Researcher: The surface this antibody Fv covers is mostly helical and rich in arginine and lysine. It belongs to the HMA domain of Arabidopsis thaliana heavy metal-associated isoprenylated plant protein 26.

Target: LQTVEIKVKMDCEGCERKVRRSVEGMKGVSSVTLEPKAHKVTVVGYVDPNKVVARMSHRTGKKVE

Starting design: VH: QVQLQQSGAELARPGASVKLSCKASGYTFTGYDINWVKQRTGQGLEWIGEIVPLSDTAYYNEKFKGKATLTADKSSSTAYMQLSSLTSEDSAVYFCTRGDEDDDYSESAYPYWGQGTLVTVSA VL: QAVVTQESALTTSPGETVTLTCRSSTGAVTTLDYANWVQEKPDHLFTGLIGGTSNRLPGVPARFSGSLIGDKAALTITGAQTEDEAIYFCALIFDSADVFGGGTKLTVL

Folding the sequences together gives this model.
């Protein structure tokens, strides 16, 4: 079980929607928590952190880490 | 096989509310979003919003905020849409549709559709 | 709010190749708009054809393909068949909302 914290800018409700959608469909994800003001997304699950970051970046077009 | 079974037709008076259901089967309910779409005769399709069953989070088209309320029941694999303060403009066929399941695709695809629920608002 | 524009109607013949287009009022359509194509047949029978610009969904015949052509998303039917007579909607996935085009009525004569 992994907790992955990702830094990504989410300055609108639509941006939050795209960010959440990019990872909630991943196999092994148990929860996704967004903290837009902190520019933070927390993903919990049996997941590879590198794949989570890559998927979010690819599907949103945003810079993530 | 993925199936989205929608509830039956509704006949309602102006000012009333109706609650439509969309029962999912053939896949892991919490793994995919459910979108709701409105079709009025001659006006094409309008996206109402989506419910994310995993987090119980709903996102709405601004046009439908206050009109539609989206929820999901994980235990019954059922998504719901309540339409409030009905007017003749709400008479339409309403569809639920499930998002993409492919790891390489956007989860915003529309591969699977329910059969639609007709809502008729008549004085 | 963004407007998604499609041809109102197109006519083709069995065996012909036909291309439907999908234009955005916000600018050129890119892969980040995740263009979708959906088929509606009589009595509200909706079937997803293409997701993510070019990805053919399971069970969709190979004659359907999606792409970007110039500024627009495109659905191409290579070797149209009489059963392809339907209304085809595109949808673009914007930050604030998914937006459907008005639909293209395809007639196959």
């Amino acid at each position: 079980l992994q907790t992955v914290e990702i830094k990504v800018k989410m300055d609108c409700e639509g941006c939050e929607r795209k960010v959440r959608r990019s990872v909630e469909g991943m196999k092994g994800v148990s929860s996704v928590t967004l903290e837009p003001k902190a520019h933070k997304v927390t993903v919990v699950g049996y997941v590879d952190p590198n794949k989570v970051v890559a998927r979010m970046s690819h599907r949103t077009g945003k810079k993530v880490e | 096989q993925v199936q989205l079974q929608q509830s039956g037709a509704e006949l309602a008076r102006p000012g009333a509310s109706v609650k439509l259901s969309c029962k999912a089967s053939g896949y892991t309910f919490t793994g995919y979003d459910i979108n709701w779409v409105k079709q009025r005769t001659g006006q094409g399709l309008e996206w109402i919003g989506e419910i994310v069953p995993l987090s119980d989070t709903a996102y709405y088209n601004e046009k439908f905020k206050g009109k539609a309320t989206l929820t999901a029941d994980k235990s019954s694999s059922t998504a719901y849409m309540q339409l409030s303060s009905l007017t003749s403009e709400d008479s339409a066929v309403y569809f639920c549709t499930r998002g993409d399941e492919d790891d390489d695709y956007s989860e915003s695809a529309y591969p699977y559709w329910g059969q639609g629920t007709l809502v008729t608002v008549s004085a | 709010q963004a407007v998604v524009t499609q041809e109102s109607a197109l006519t083709t013949s069995p065996g012909e190749t036909v291309t439907l287009t999908c234009r955005s009022s916000t600018g050129a359509v890119t892969t980040l708009d995740y263009a979708n194509w959906v088929q509606e047949k009589p009595d509200h029978l909706f079937t997803g054809l293409i997701g993510g610009t070019s990805n053919r969904l399971p069970g969709v015949p190979a004659r359907f393909s999606g792409s970007l052509i110039g500024d627009k998303a495109a659905l191409t039917i290579t070797g149209a068949q009489t059963e392809d007579e339907a209304i085809y909607f595109c949808a673009l996935i914007f930050d604030s909302a998914d937006v459907f085009g008005g639909g293209t009525k395809l007639t196959v004569l």

Modeller: Every structure and binding effect here is computed, not measured. Numbering is sequential along each chain, and residues without a VH or VL label are the target's. The starting design has no reliable pose, so its contacts are unknown.

Researcher: Is VH L54->F in CDR-H2, with VH D102->E and VH D104->L in CDR-H3, an upgrade or a downgrade?

Modeller: A predicted downgrade. The pose stays uncertain, so no contacts explain it.

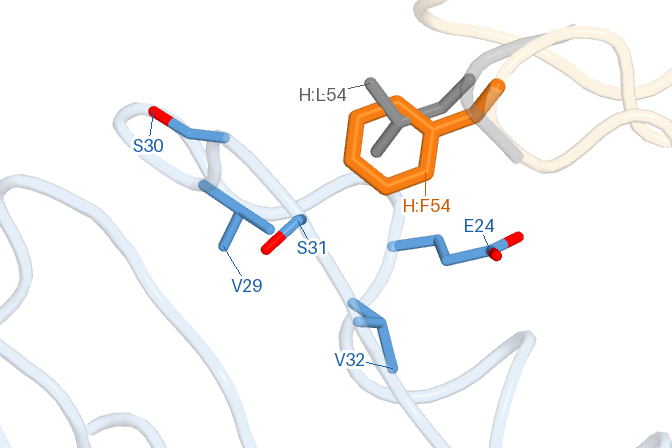
VH L54->F near target E24 and V29 to V32, with the old side chain gray, the new one orange and target residues blue. Only one of the repeated predictions is pictured each time, with dashes for its possible hydrogen bonds; the text counts only contacts that most of the models share.

Researcher: Does the CDR-H2 variant VH V52->N with VH L54->T lose affinity?

Modeller: No, predicted affinity is preserved. Making both residues polar leaves the pose unresolved.

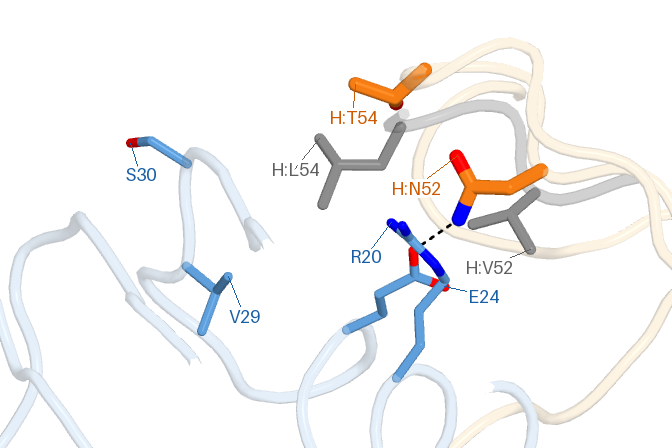
VH V52->N and VH L54->T with target R20, E24, V29 and S30.

Researcher: Does VH D33->N in CDR-H1, with VL D98->S in CDR-L3, give better affinity than the current lead?

Modeller: No, poorer predicted affinity. Losing acids may hurt against a basic surface, but there is no dependable pose to check.

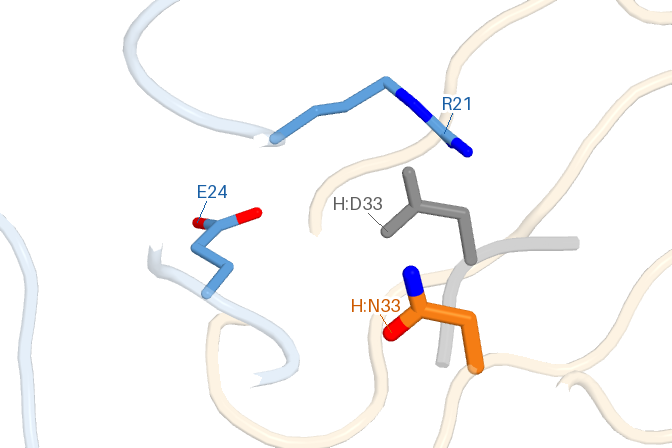
VH D33->N with target R21 and E24.

Researcher: If we make VH L54->M and, in CDR-L1, VL L32->F, do we lose affinity?

Modeller: Yes, computed affinity falls. Both residues remain hydrophobic, and the placement remains unclear.

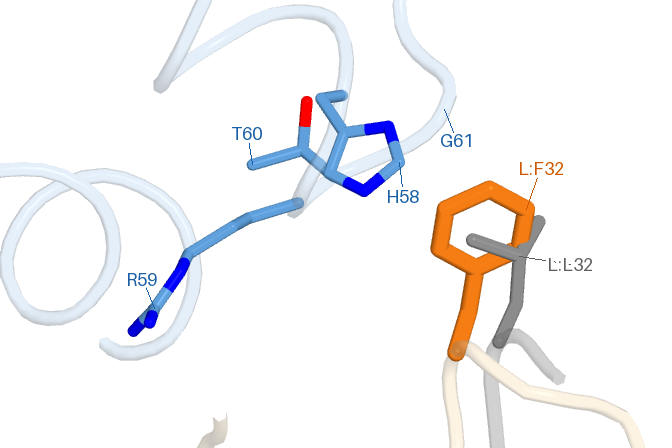
VL L32->F with target H58 to G61.

Researcher: Rank VH L54->S with VH D104->L against the current lead. Which binds more strongly?

Modeller: The lead, by prediction. With no settled pose, neither mutation can be singled out.

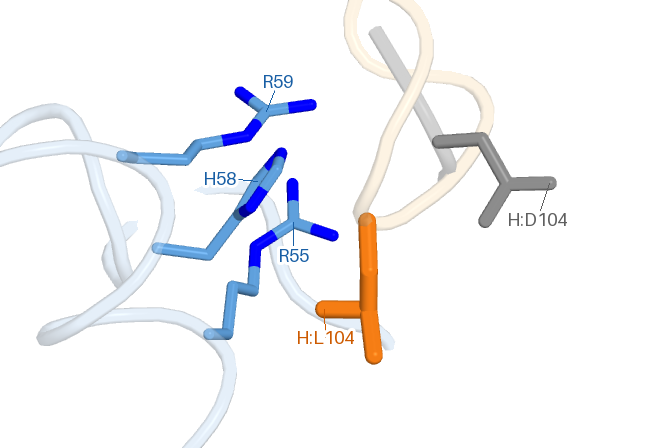
VH D104->L with target R55, H58 and R59.

Researcher: With VH S55->T in CDR-H2 and VL S96->R in CDR-L3, would the complex be more or less stable?

Modeller: Less stable, as modelled. The arginine might repel this basic surface, though its location is uncertain.

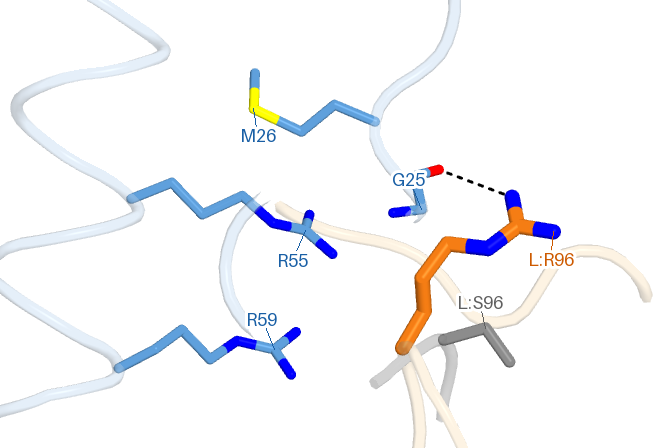
VL S96->R with target G25, M26, R55 and R59, the old binder overlaid on the new pose.

Researcher: Is VH L54->K with VH E107->T in CDR-H3 an upgrade or a downgrade?

Modeller: A computed downgrade, without a trustworthy pose. The shift toward positive charge may be unwelcome.

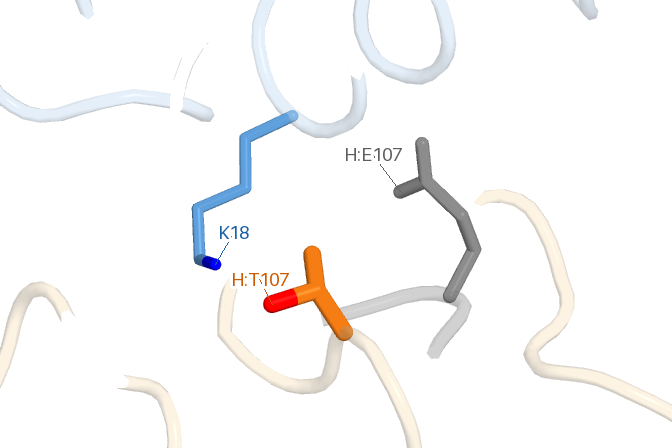
VH E107->T with target K18, the old binder overlaid on the new pose.

Researcher: Does VH D103->E in CDR-H3, with VL D95->Y in CDR-L3, lose affinity?

Modeller: Yes, affinity is predicted to drop. No reliable contacts emerge to say why.

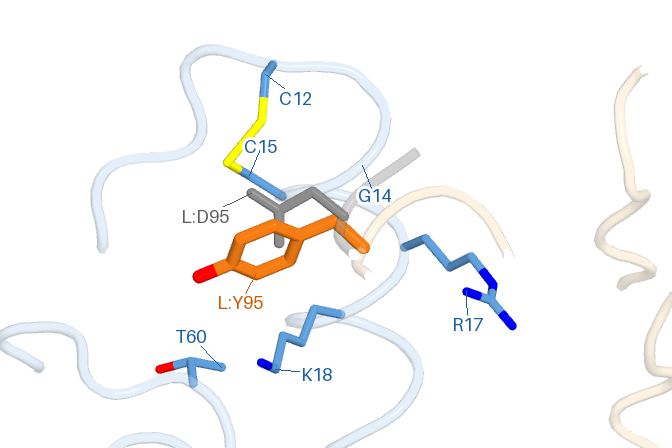
VL D95->Y with target G14, C15, R17 and K18.

Researcher: Does VL L32->D with VL F94->N in CDR-L3 give better affinity?

Modeller: No, it is expected to be poorer, and the pose is undetermined. Adding negative charge apparently is not enough.

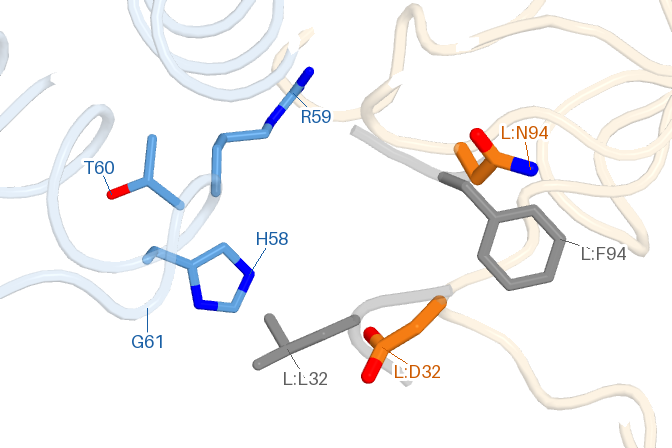
VL L32->D and VL F94->N with target H58 to G61.

Researcher: If we make VH D33->K and VH D104->G, do we lose affinity?

Modeller: Yes, predicted affinity falls. Replacing two acids with lysine and glycine could weaken attraction, but no firm pose supports that.

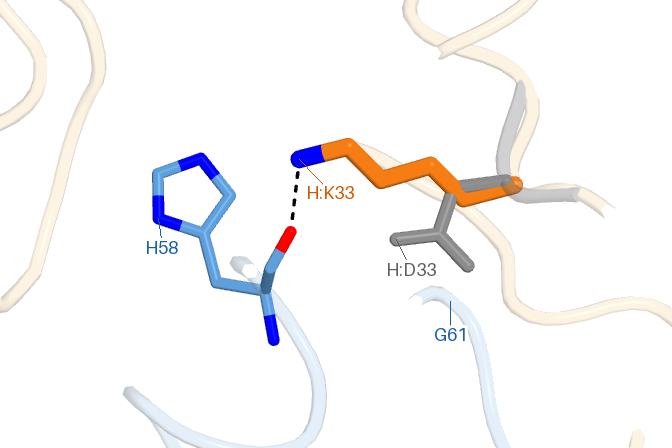
VH D33->K with target H58 and G61, the old binder overlaid on the new pose.

Researcher: Rank VH V52->F with VL D95->S against the lead, which is still the starting design.

Modeller: The variant is predicted to bind more strongly and becomes the lead, now with a defined pose. VH F52 lies against R20, R21 and E24. VL S95 rests on G14 and makes a backbone hydrogen bond to R17. The ring plausibly covers the long side-chain stems better than valine or asparagine, while serine may fit where tyrosine would crowd. Neither mutation is tested alone.

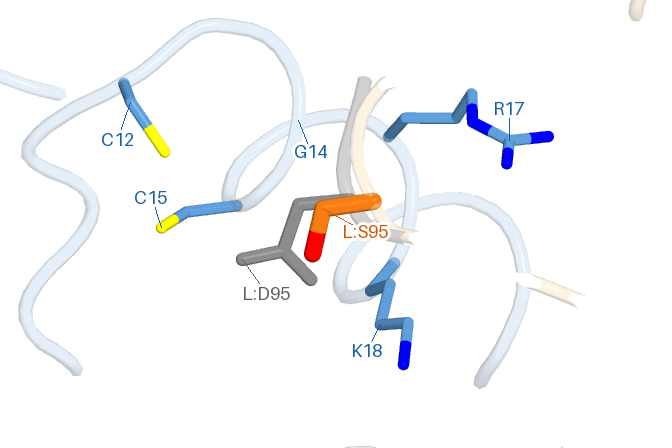
VL D95->S with target G14, C15, R17 and K18.

Researcher: In this lead, VH D33 forms a salt bridge with R21, VH T57 in CDR-H2 contacts R20, and VH D104 has no lasting partner. With VH D33->Q, VH T57->V and VH D104->F, is the complex more or less stable?

Modeller: More stable by prediction, so all three carry forward. VH Q33 only grazes R21, VH V57 keeps the R20 contact, and VH F104 settles against K51, A54 and R55. Backbone hydrogen bonds appear from VH S55 to E24 and VH D103 to R59, while one from VL L32 to K18 disappears. The new packing may outweigh the lost salt bridge, though credit is shared. The earlier leucine and glycine variants at VH 104 lacked a defined pose, so they compare poorly.

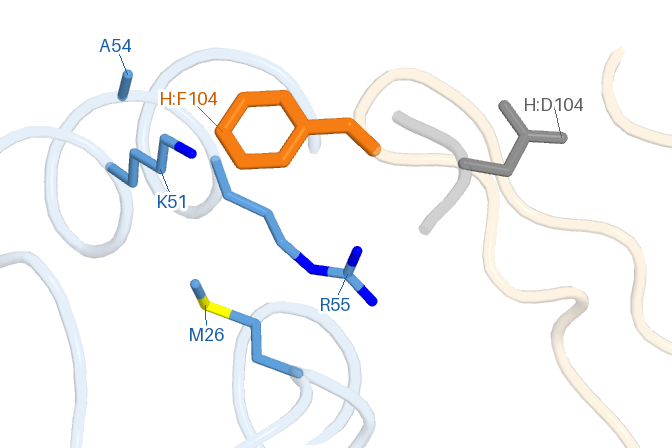
VH D104->F with target M26, K51, A54 and R55.

Researcher: VH P53 in CDR-H2 has no steady contact, while VH E107 touches R21 and R59 and forms a salt bridge with R21. Is VH P53->I with VH E107->Y an upgrade or a downgrade?

Modeller: A predicted upgrade, and the new lead. VH I53 also stays clear of the target, and VH Y107 packs against R21. VH F52 now reaches R17, and VH F104 adds backbone hydrogen bonds to R55 and R59. Packing of VH E50 on R17 and VL Y34 on R59 is lost, as is the VH S55 backbone bond. Replacing proline may let CDR-H2 reseat, but the mutations are not separated.

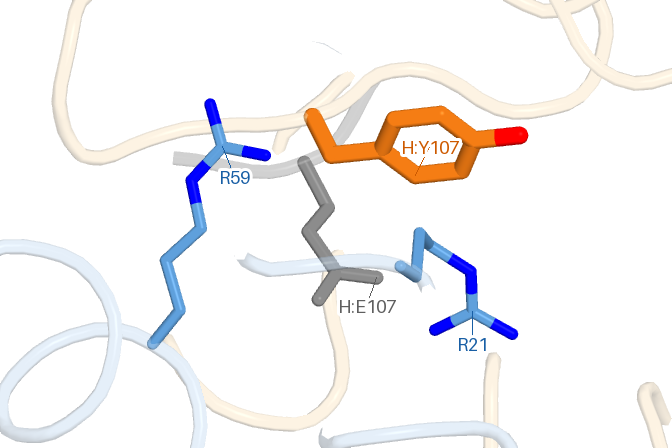
VH E107->Y with target R21 and R59.

Researcher: VH D103 and VH S106 in CDR-H3 each make a backbone hydrogen bond to R59. Does VH D103->V with VH S106->G lose affinity?

Modeller: Yes, predicted affinity is lost, so the lead stays. Both residues now merely brush R59, and VH F104 loses its hold on K51 and R55, although VH D102 and VL Y34 pick up R59. The original side chains probably help shape the loop so that its backbone meets the target.

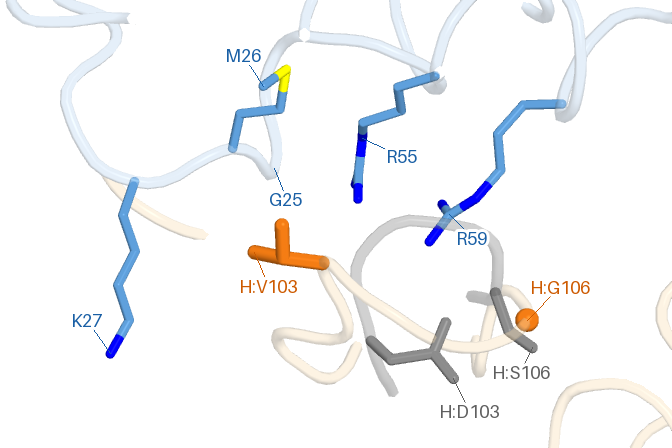
VH D103->V and VH S106->G with target G25, M26, R55 and R59, the old binder overlaid on the new pose.

Researcher: VH Y107 leans on R21, and VH P111 in CDR-H3 has no stable contact. Does VH Y107->E with VH P111->H give better affinity?

Modeller: No, about equal predicted affinity, and the lead stands. VH H111 finds no partner. VH E107 forms salt bridges with R21 and R59, VH D102 does so with R55 and R59, and VH F104 reaches H58. However, VH F52 loses R17, and VH E101 loses G25 and its R55 salt bridge. These exchanges seem to cancel, suggesting tyrosine is not essential.

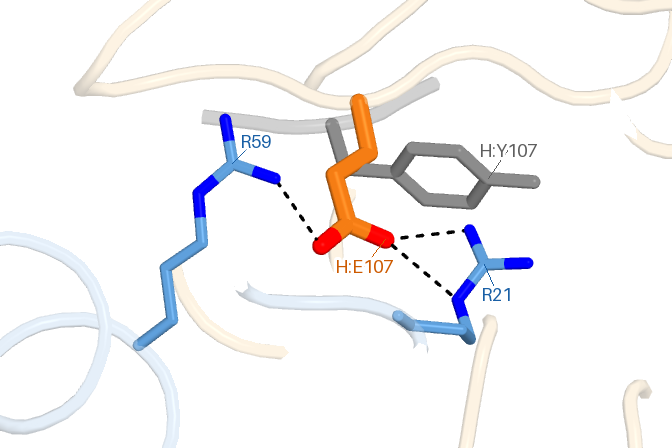
VH Y107->E with target R21 and R59.

Researcher: VL F94 makes a backbone hydrogen bond to R17. If we make VL F94->G along with VH Y107->E and VH P111->H, do we lose affinity?

Modeller: No, computed affinity is kept, and the lead is unchanged. The VH contacts shift much as before, and VL G94 retains the R17 bond. A backbone bond needs no particular side chain, which may be why the ring looks dispensable here.

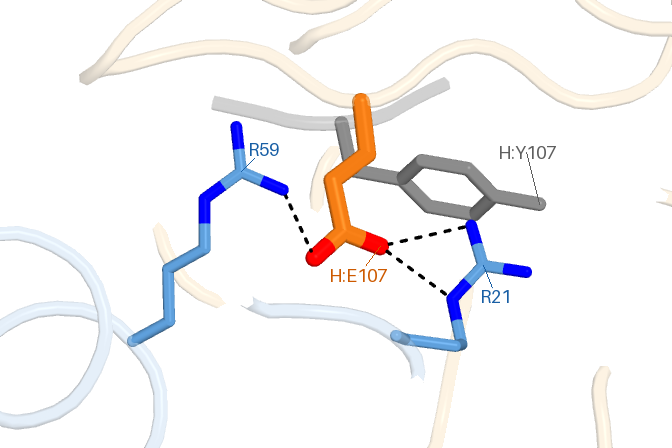
VH Y107->E, from the variant that includes VL F94->G, with target R21 and R59.

Researcher: Which design is best overall?

Modeller: The one carrying VH D33->Q, VH V52->F, VH P53->I, VH T57->V, VH D104->F, VH E107->Y and VL D95->S. It is predicted to bind far better than the start, with a confidently modelled interface.

Final design: VH: QVQLQQSGAELARPGASVKLSCKASGYTFTGYQINWVKQRTGQGLEWIGEIFILSDVAYYNEKFKGKATLTADKSSSTAYMQLSSLTSEDSAVYFCTRGDEDDFYSYSAYPYWGQGTLVTVSA VL: QAVVTQESALTTSPGETVTLTCRSSTGAVTTLDYANWVQEKPDHLFTGLIGGTSNRLPGVPARFSGSLIGDKAALTITGAQTEDEAIYFCALIFSSADVFGGGTKLTVL

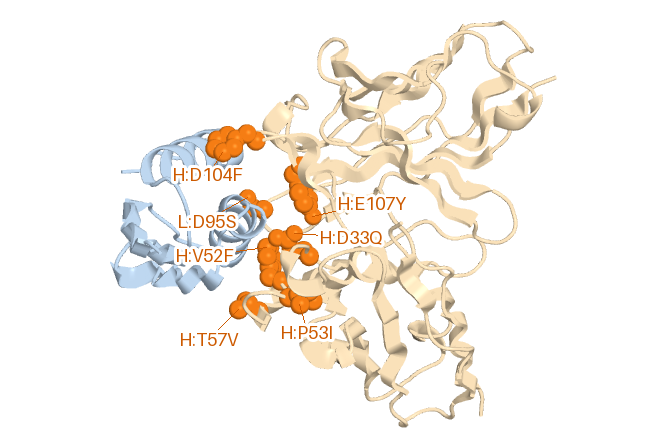
The whole final complex, with the target pale blue, the binder pale orange and side chains that differ from the start as orange spheres.

Researcher: What does this target want from a binder?

Modeller: The predictions favor aromatic packing on its long charged side chains: VH F52 across R17, R20, R21 and E24, VH Y59 along E13, E16, R17 and R20, and VH F104 against K51, A54 and R55. They also favor well-placed acids, with VH E50 pairing with R17 and R21, VL D98 with R17, and VH E101 with R55 and R59. A small polar residue suits VL 95 beside G14 and K18, and VH 107 appears to accept tyrosine or glutamate.

The modelling argues against replacing VH D103 and VH S106 together, since their backbone bonds hold R59. It also cautions against adding lysine or arginine, though that evidence comes only from paired mutations with uncertain poses.